Reshaping a minibinder against an alpha-glucosidase C-terminal domain protein

The surface this binder covers stretches from a helical patch, across several strands, to loops rich in aromatic side chains. It belongs to our target, an alpha-glucosidase C-terminal domain-containing protein from Eubacteriales. Every structure and binding outcome here is a computational prediction, and none comes from an assay.

Target sequence: MFLNKKLIELRKNEDVIAYGDYIQLLEDHPKVYAYERNYNGEKLLVINNFYGEECLVDLSKEIEGLENYNKSILISNYKDSTLDLLNLKLRPYESIVYKLEK

Starting binder, 76 residues: MDEFEEALEGLNEDQKELFTAFYIAFAFFYQPSSSEETLEAFAKEALRKSDAKKKDRKKLLRVMKRVQKNFREALR

A model of the two together, with the target as the first chain:
């Protein structure tokens, strides 16, 4: 499946993508671009390393109650991206979209 | 040919990886109600938080804008 087609399909199947509120996260982080979308108790977490070197991220200060969410990956440009959001090591140009549900 | 894949033609490997990451980030940012100003602000912020070189930023911004247009046309 081509990337563009996959992204359009995900977008059509997830209300939080179409209707969710946008909040930028990690604004002070020197490299990582991150944001969340919120809709009806569901949360998307979009985390991006736009650098050709590794970045470390701890999301516990950004998302209250992070440990209480069920976490899954909707898409990543790497096959084996981690679900450990406290010790998230983003590889070069790694972009991950998590779905968080209670 | 997929317009995203067409946009990658002529980019080196790092640029292709970077732009693939940009596209994923954009696809989850976009809302039908987004103004052109909002979409451009997103693209500029993504480039600001990247290792894109100065000489390549205008090209990458044009590619991002083209992909955004195609994405809007694909959604109703």
């Amino acid at each position: 499946m081509f990337l563009n087609k996959k992204l359009i399909e995900l977008r059509k199947n997830e209300d939080v993508i179409a209707y969710g509120d946008y909040i930028q996260l990690l604004e002070d982080h020197p490299k990582v671009y991150a944001y969340e979308r919120n809709y009806n108790g569901e949360k998307l977490l979009v985390i991006n390393n736009f650098y050709g070197e590794e970045c470390l991220v701890d999301l516990s200060k950004e998302i209250e109650g992070l440990e209480n969410y069920n976490k899954s990956i909707l898409i990543s440009n790497y096959k084996d991206s981690t679900l450990d959001l406290l010790n998230l090591k983003l590889r070069p140009y790694e972009s991950i979209v998590y779905k968080l549900e209670k | 040919m997929d317009e995203f894949e067409e946009a990658l033609e002529g980019l080196n490997e790092d640029q292709k990886e970077l732009f693939t990451a940009f596209y994923i980030a954009f696809a989850f940012f976009y809302q039908p109600s987004s103004s052109e100003e909002t979409l451009e602000a997103f693209a500029k912020e993504a480039l600001r938080k990247s290792d894109a070189k100065k000489k390549d930023r205008k090209k990458l911004l044009r590619v991002m804008k083209r992909v955004q247009k195609n994405f809007r046309e694909a959604l109703r």

Each design makes one or two replacements in the parent sequence, meaning the best binder so far, and is compared with it. Replacements always refer to the binder.

1. Q: Does F29L with F71Y improve binding over the parent sequence? A: No, predicted binding declines sharply. In the binder's second helix, Leu29 keeps the old phenylalanine's contacts with target Tyr22 and Tyr35. In the fourth helix, Tyr71 stays against target Ile8 but trades Arg11 for Leu7, and binder Ala27 loses its backbone hydrogen bond to that arginine. The disturbance around Arg11 may matter, though either replacement could be responsible. Neither is kept.

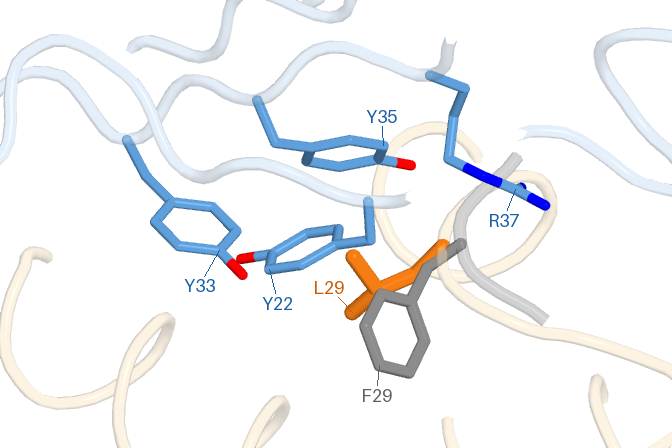
F29L beside target Tyr22, Tyr33, Tyr35 and Arg37, with the old side chain gray, the new one orange and target residues blue. These views use one predicted model apiece and draw its polar contacts as dashes; only those that persist from model to model count as bonds in the text.

2. Q: How would L18V change the interaction with the target? A: It is predicted to weaken it. Leu18, in the binder's second helix, lies against target Phe50 and Tyr93. Valine reaches only the tyrosine, which also loses contact with binder Asp14. The shorter side chain is probably unable to span the two rings, and leucine stays.

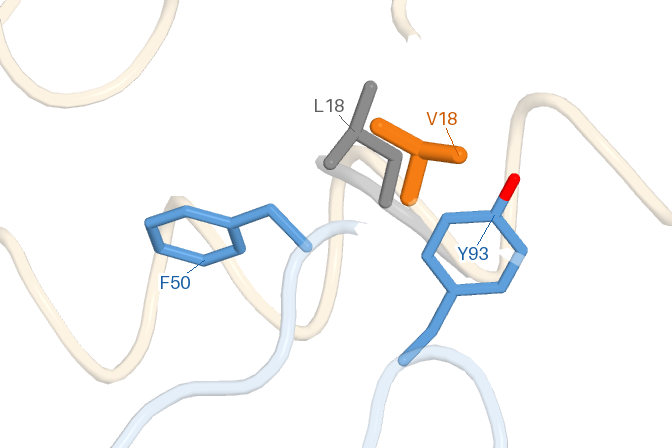
L18V with target Phe50 and Tyr93.

3. Q: Is D14Y with A74E a favourable change? A: It is predicted to be neutral. Binder Tyr14 meets target Tyr93, as aspartate did, while Glu74 in the fourth helix only grazes target Ile8, where alanine rested. Offering Tyr93 a second ring brings no evident gain in this pairing. The parent sequence stands.

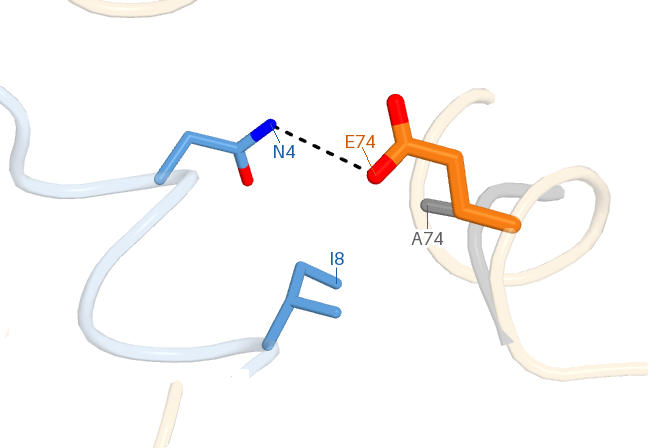
A74E with target Asn4 and Ile8.

4. Q: What is the binding consequence of F28W with S50Y? A: Greatly reduced binding is predicted. In the parent sequence, Phe28 of the second helix fills a hydrophobic pocket lined by target Leu7, Leu10, Ile17, Leu44, Val46, Ile75 and Val97. Binder Ser50, in a loop, touches target Phe50 and makes a backbone hydrogen bond with target Tyr51. The new design cannot be placed reliably on the target, so its contacts are unknown. Either larger side chain might crowd its site, and both are dropped.

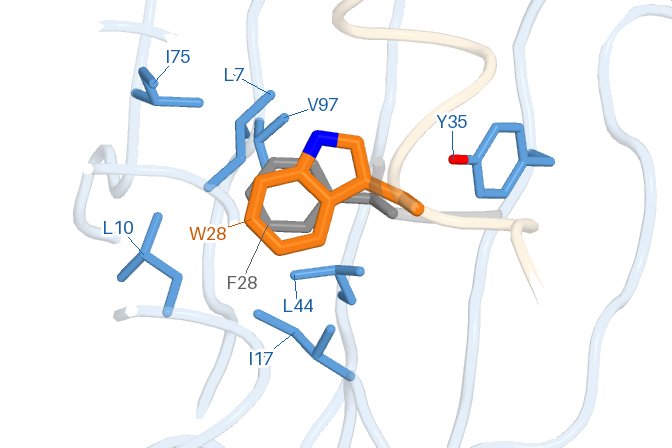
F28W with target Leu7, Leu10, Ile17, Tyr35, Leu44, Ile75 and Val97.

5. Q: Does the D51Y version bind better than the parent sequence? A: No, predicted binding is on a par. The binder's loop residue Asp51 hydrogen-bonds to target Tyr93 and the backbones of target Phe50 and Gly52. Tyrosine gives up those bonds and rests against target Tyr51 and Gly52, while binder Ala25 gains contact with target Asn48 and Phe50. New packing may offset the lost polar contacts. Aspartate stays.

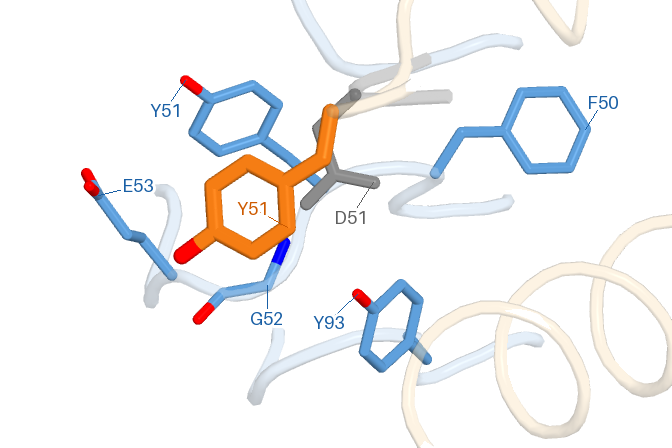
D51Y with target Phe50, Tyr51, Gly52, Glu53 and Tyr93.

6. Q: How would E17V with K49Y change the interaction? A: It likely wouldn't change the predicted binding. Binder Val17 keeps the glutamate's contact with target Tyr93 and adds a backbone hydrogen bond to target Asn77. Binder Lys49, in a loop, bonds to the backbone of target Leu26, His29 and Val32. Tyrosine instead bonds to target Gln24, which loses its bond with binder Glu45. The exchanges seem to balance, and neither replacement is kept.

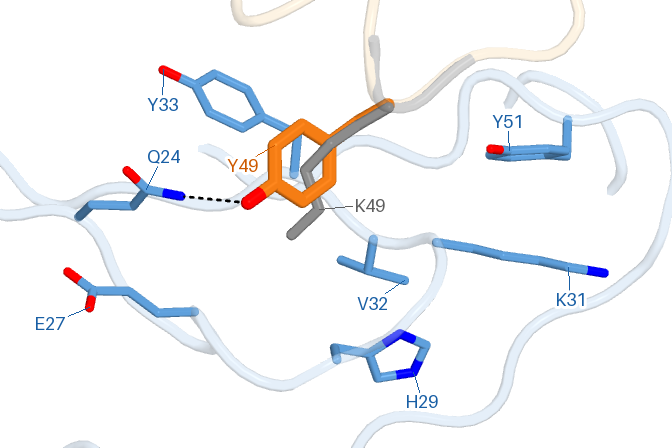
K49Y with target Gln24, Glu27, His29, Lys31, Val32, Tyr33 and Tyr51.

7. Q: Is A25S a favourable change for binding? A: Yes, it is predicted to be favourable. Ala25, in the binder's second helix, makes a backbone hydrogen bond with target Tyr35. Serine preserves it and adds a hydrogen bond to target Asn48. A hydroxyl takes little room and here finds a polar partner, which probably explains the gain. A25S joins the parent sequence.

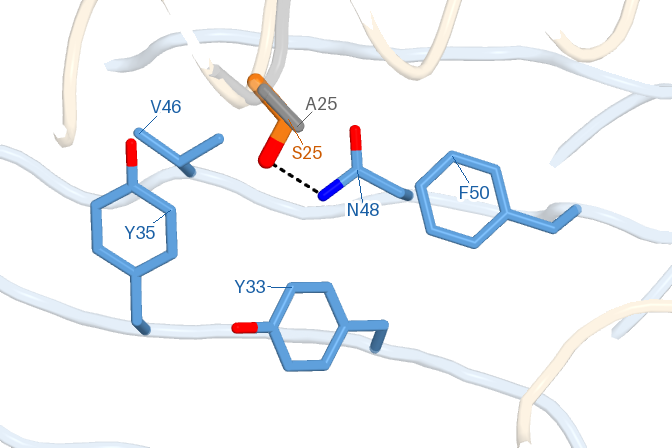
A25S with target Tyr33, Tyr35, Val46, Asn48 and Phe50.

8. Q: What do I24Y and F28W together mean for binding? A: Much weaker binding is predicted. Binder Tyr24 keeps the isoleucine's contacts with target Leu3, Asn77 and Ser95 and extends to Ile75 and Ser76. Binder Trp28 touches the same pocket residues as phenylalanine, plus target Val46. More contact need not mean a better fit, and two larger rings one helical turn apart may crowd the site. Their effects cannot be separated, and both are discarded.

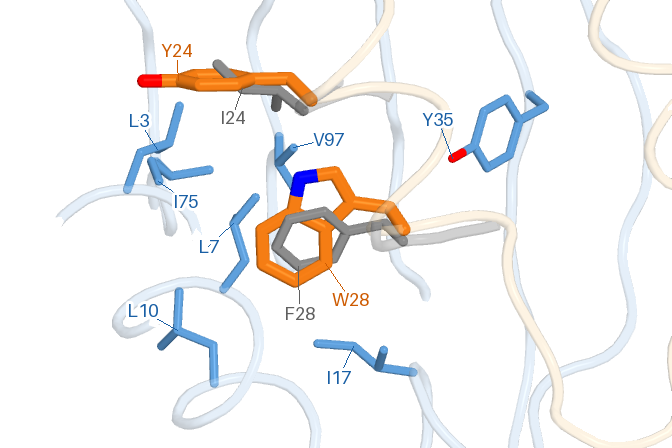
F28W and I24Y with target Leu3, Leu7, Leu10, Ile17, Tyr35, Ile75 and Val97.

9. Q: Does A21F improve on the parent sequence? A: No, predicted binding falls steeply. Ala21, in the binder's second helix, sits against target Phe50. Phenylalanine also reaches target Asn77 and Tyr93, but binder Ile24 loses touch with target Asn77 and Ser95, and binder Asp14 with Tyr93. The ring seems to displace its neighbours where a methyl group fits comfortably. Alanine stays.

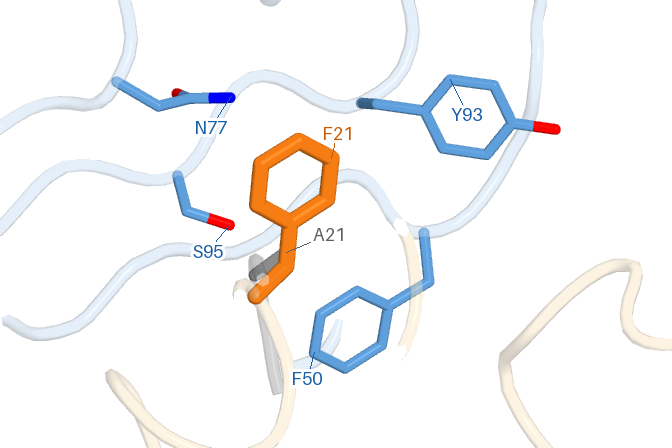
A21F with target Phe50, Asn77, Tyr93 and Ser95.

10. Q: How would F28M with F29W change the interaction? A: It is predicted to strengthen it. Binder Met28 gives up target Leu7, Leu10 and Ile75, keeps Ile17, Leu44 and Val97, and gains Tyr35 and Val46. Binder Trp29 still lies against target Tyr22 and keeps its backbone hydrogen bond to Tyr35, though it no longer packs against that residue. Binder Ala21 regains a backbone hydrogen bond with target Ser95. Flexible methionine may settle better in the pocket, or tryptophan's broad ring may suit Tyr22. The credit belongs to the pair, and both enter the parent sequence.

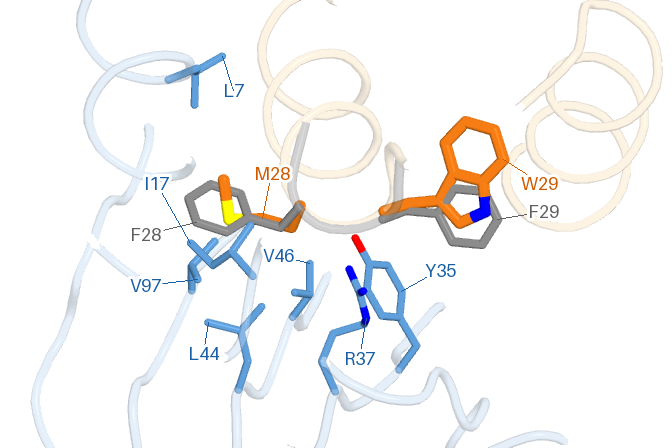
F28M and F29W with target Leu7, Ile17, Tyr35, Arg37, Leu44, Val46 and Val97.

11. Q: Is A74E favourable on its own? A: The prediction is neither favourable nor harmful. Binder Glu74 touches target Ile8 as alanine does, and other contacts hold steady. Its carbon stem can presumably meet the isoleucine while the charge points toward water. Alanine is retained.

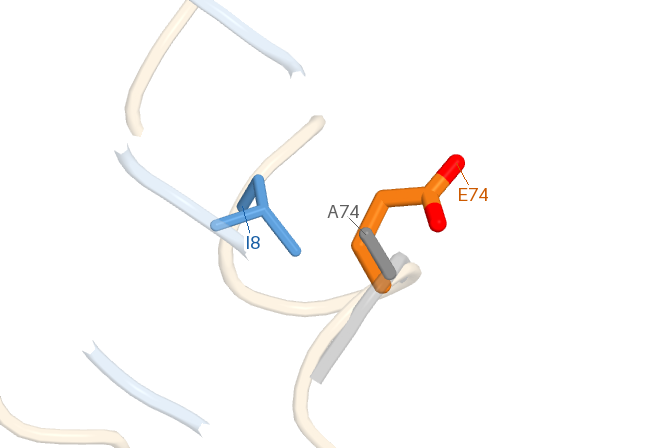
A74E with target Ile8.

12. Q: What is the binding consequence of D2T? A: Predicted binding is essentially unaltered. Asp2, in a loop at the start of the binder, only brushes target Asn4. Threonine makes fuller contact, but probably too far toward the edge of the interface to count. The parent sequence stands.

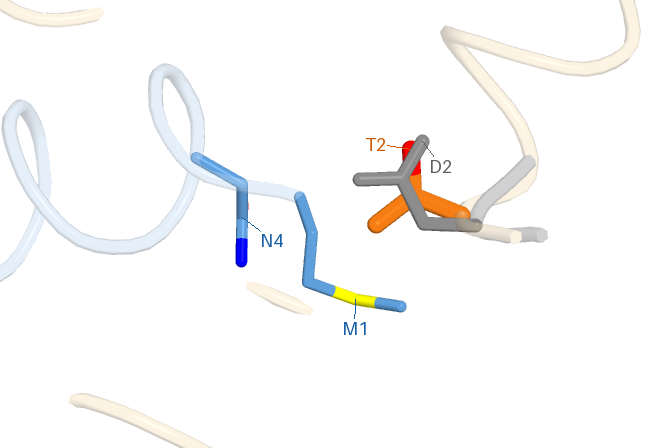
D2T with target Met1 and Asn4.

13. Q: Does the L18F version bind better than the parent sequence? A: No, predicted binding declines. Like leucine, binder Phe18 touches target Phe50 and Tyr93. Further along the helix, however, binder Ala21 loses its bond to target Ser95, and binder Met28 loses contact with target Tyr35. The rigid ring may nudge the helix out of place. With valine apparently too short, leucine looks well sized and stays.

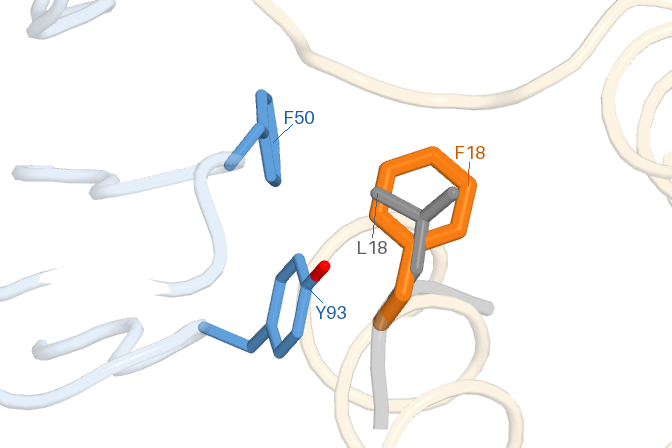
L18F with target Phe50 and Tyr93.

14. Q: How would A46V with A74E change the interaction? A: It is expected to weaken it. Ala46, in the binder's third helix, rests against target Tyr33, whereas valine touches target Phe50 instead. Nearby, binder Phe42 loses target Tyr35. Binder Glu74 still meets target Ile8. Since A74E alone is neutral in this parent sequence, valine is the likely cause, perhaps because its branched side chain shifts the helix. Neither is kept.

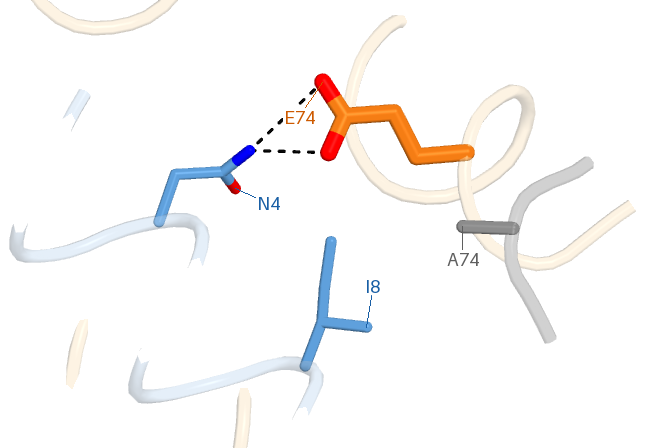
A74E with target Asn4 and Ile8.

15. Q: Is F22M with F71E a favourable change? A: No, it is predicted to be strongly unfavourable. Binder Met22 keeps the phenylalanine's contact with target Phe50. Binder Glu71 still touches target Ile8 and swaps packing against Arg11 for a salt bridge with it. An exposed charge pair may be poor compensation for a ring covering that helical patch, though the loss of Phe22 could also be responsible. Both phenylalanines stay.

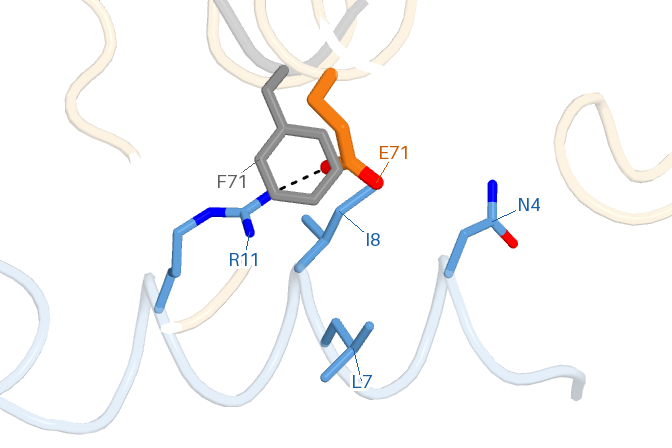
F71E with target Asn4, Leu7, Ile8 and Arg11.

16. Q: What does A74W mean for binding? A: Reduced binding is predicted. Binder Trp74 keeps the contact with target Ile8 and adds Asn4, but backbone hydrogen bonds disappear between binder Ala21 and target Ser95, and between binder Ser50 and target Tyr51. Since flexible glutamate is tolerated here, the bulky ring may be tilting the binder. Alanine stays.

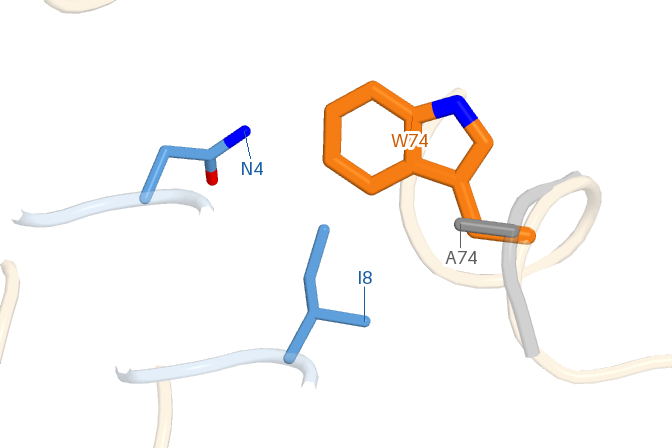
A74W with target Asn4 and Ile8.

The best design overall is design 10, which carries A25S, F28M and F29W. It is predicted to bind better than the starting sequence, and its interface is modelled with confidence.

Final binder: MDEFEEALEGLNEDQKELFTAFYISFAMWYQPSSSEETLEAFAKEALRKSDAKKKDRKKLLRVMKRVQKNFREALR

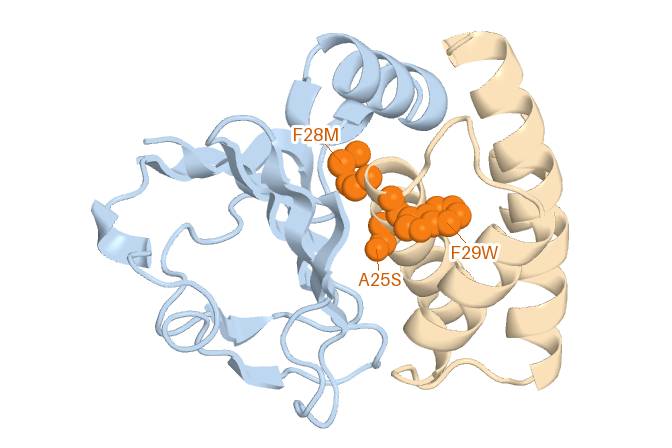
The whole final complex, with the target pale blue, the binder pale orange and the side chains that differ from the start as orange spheres.

So what does this target want? The predictions favour an interface carried by the binder's second helix. That means a leucine-sized side chain at 18 spanning target Phe50 and Tyr93, a small one at 21, and serine at 25 to hydrogen-bond with target Asn48. They also favour methionine in the hydrophobic pocket at 28, paired with tryptophan at 29 against target Tyr22. On the flanks, alanine appears to suit binder position 46. Phenylalanine is the safer choice at 71, over target Ile8 and Arg11, although it is only ever replaced alongside another residue.

The replacements tried at binder positions 2, 14, 17, 49 and 51, some in pairs, make little predicted difference, and 74 accepts alanine or glutamate. The main thing to avoid is bulk added just to make more contact. Phenylalanine at 18 or 21 and tryptophan at 74 each lower predicted binding, and both designs with tryptophan at 28 fare far worse, though neither isolates it.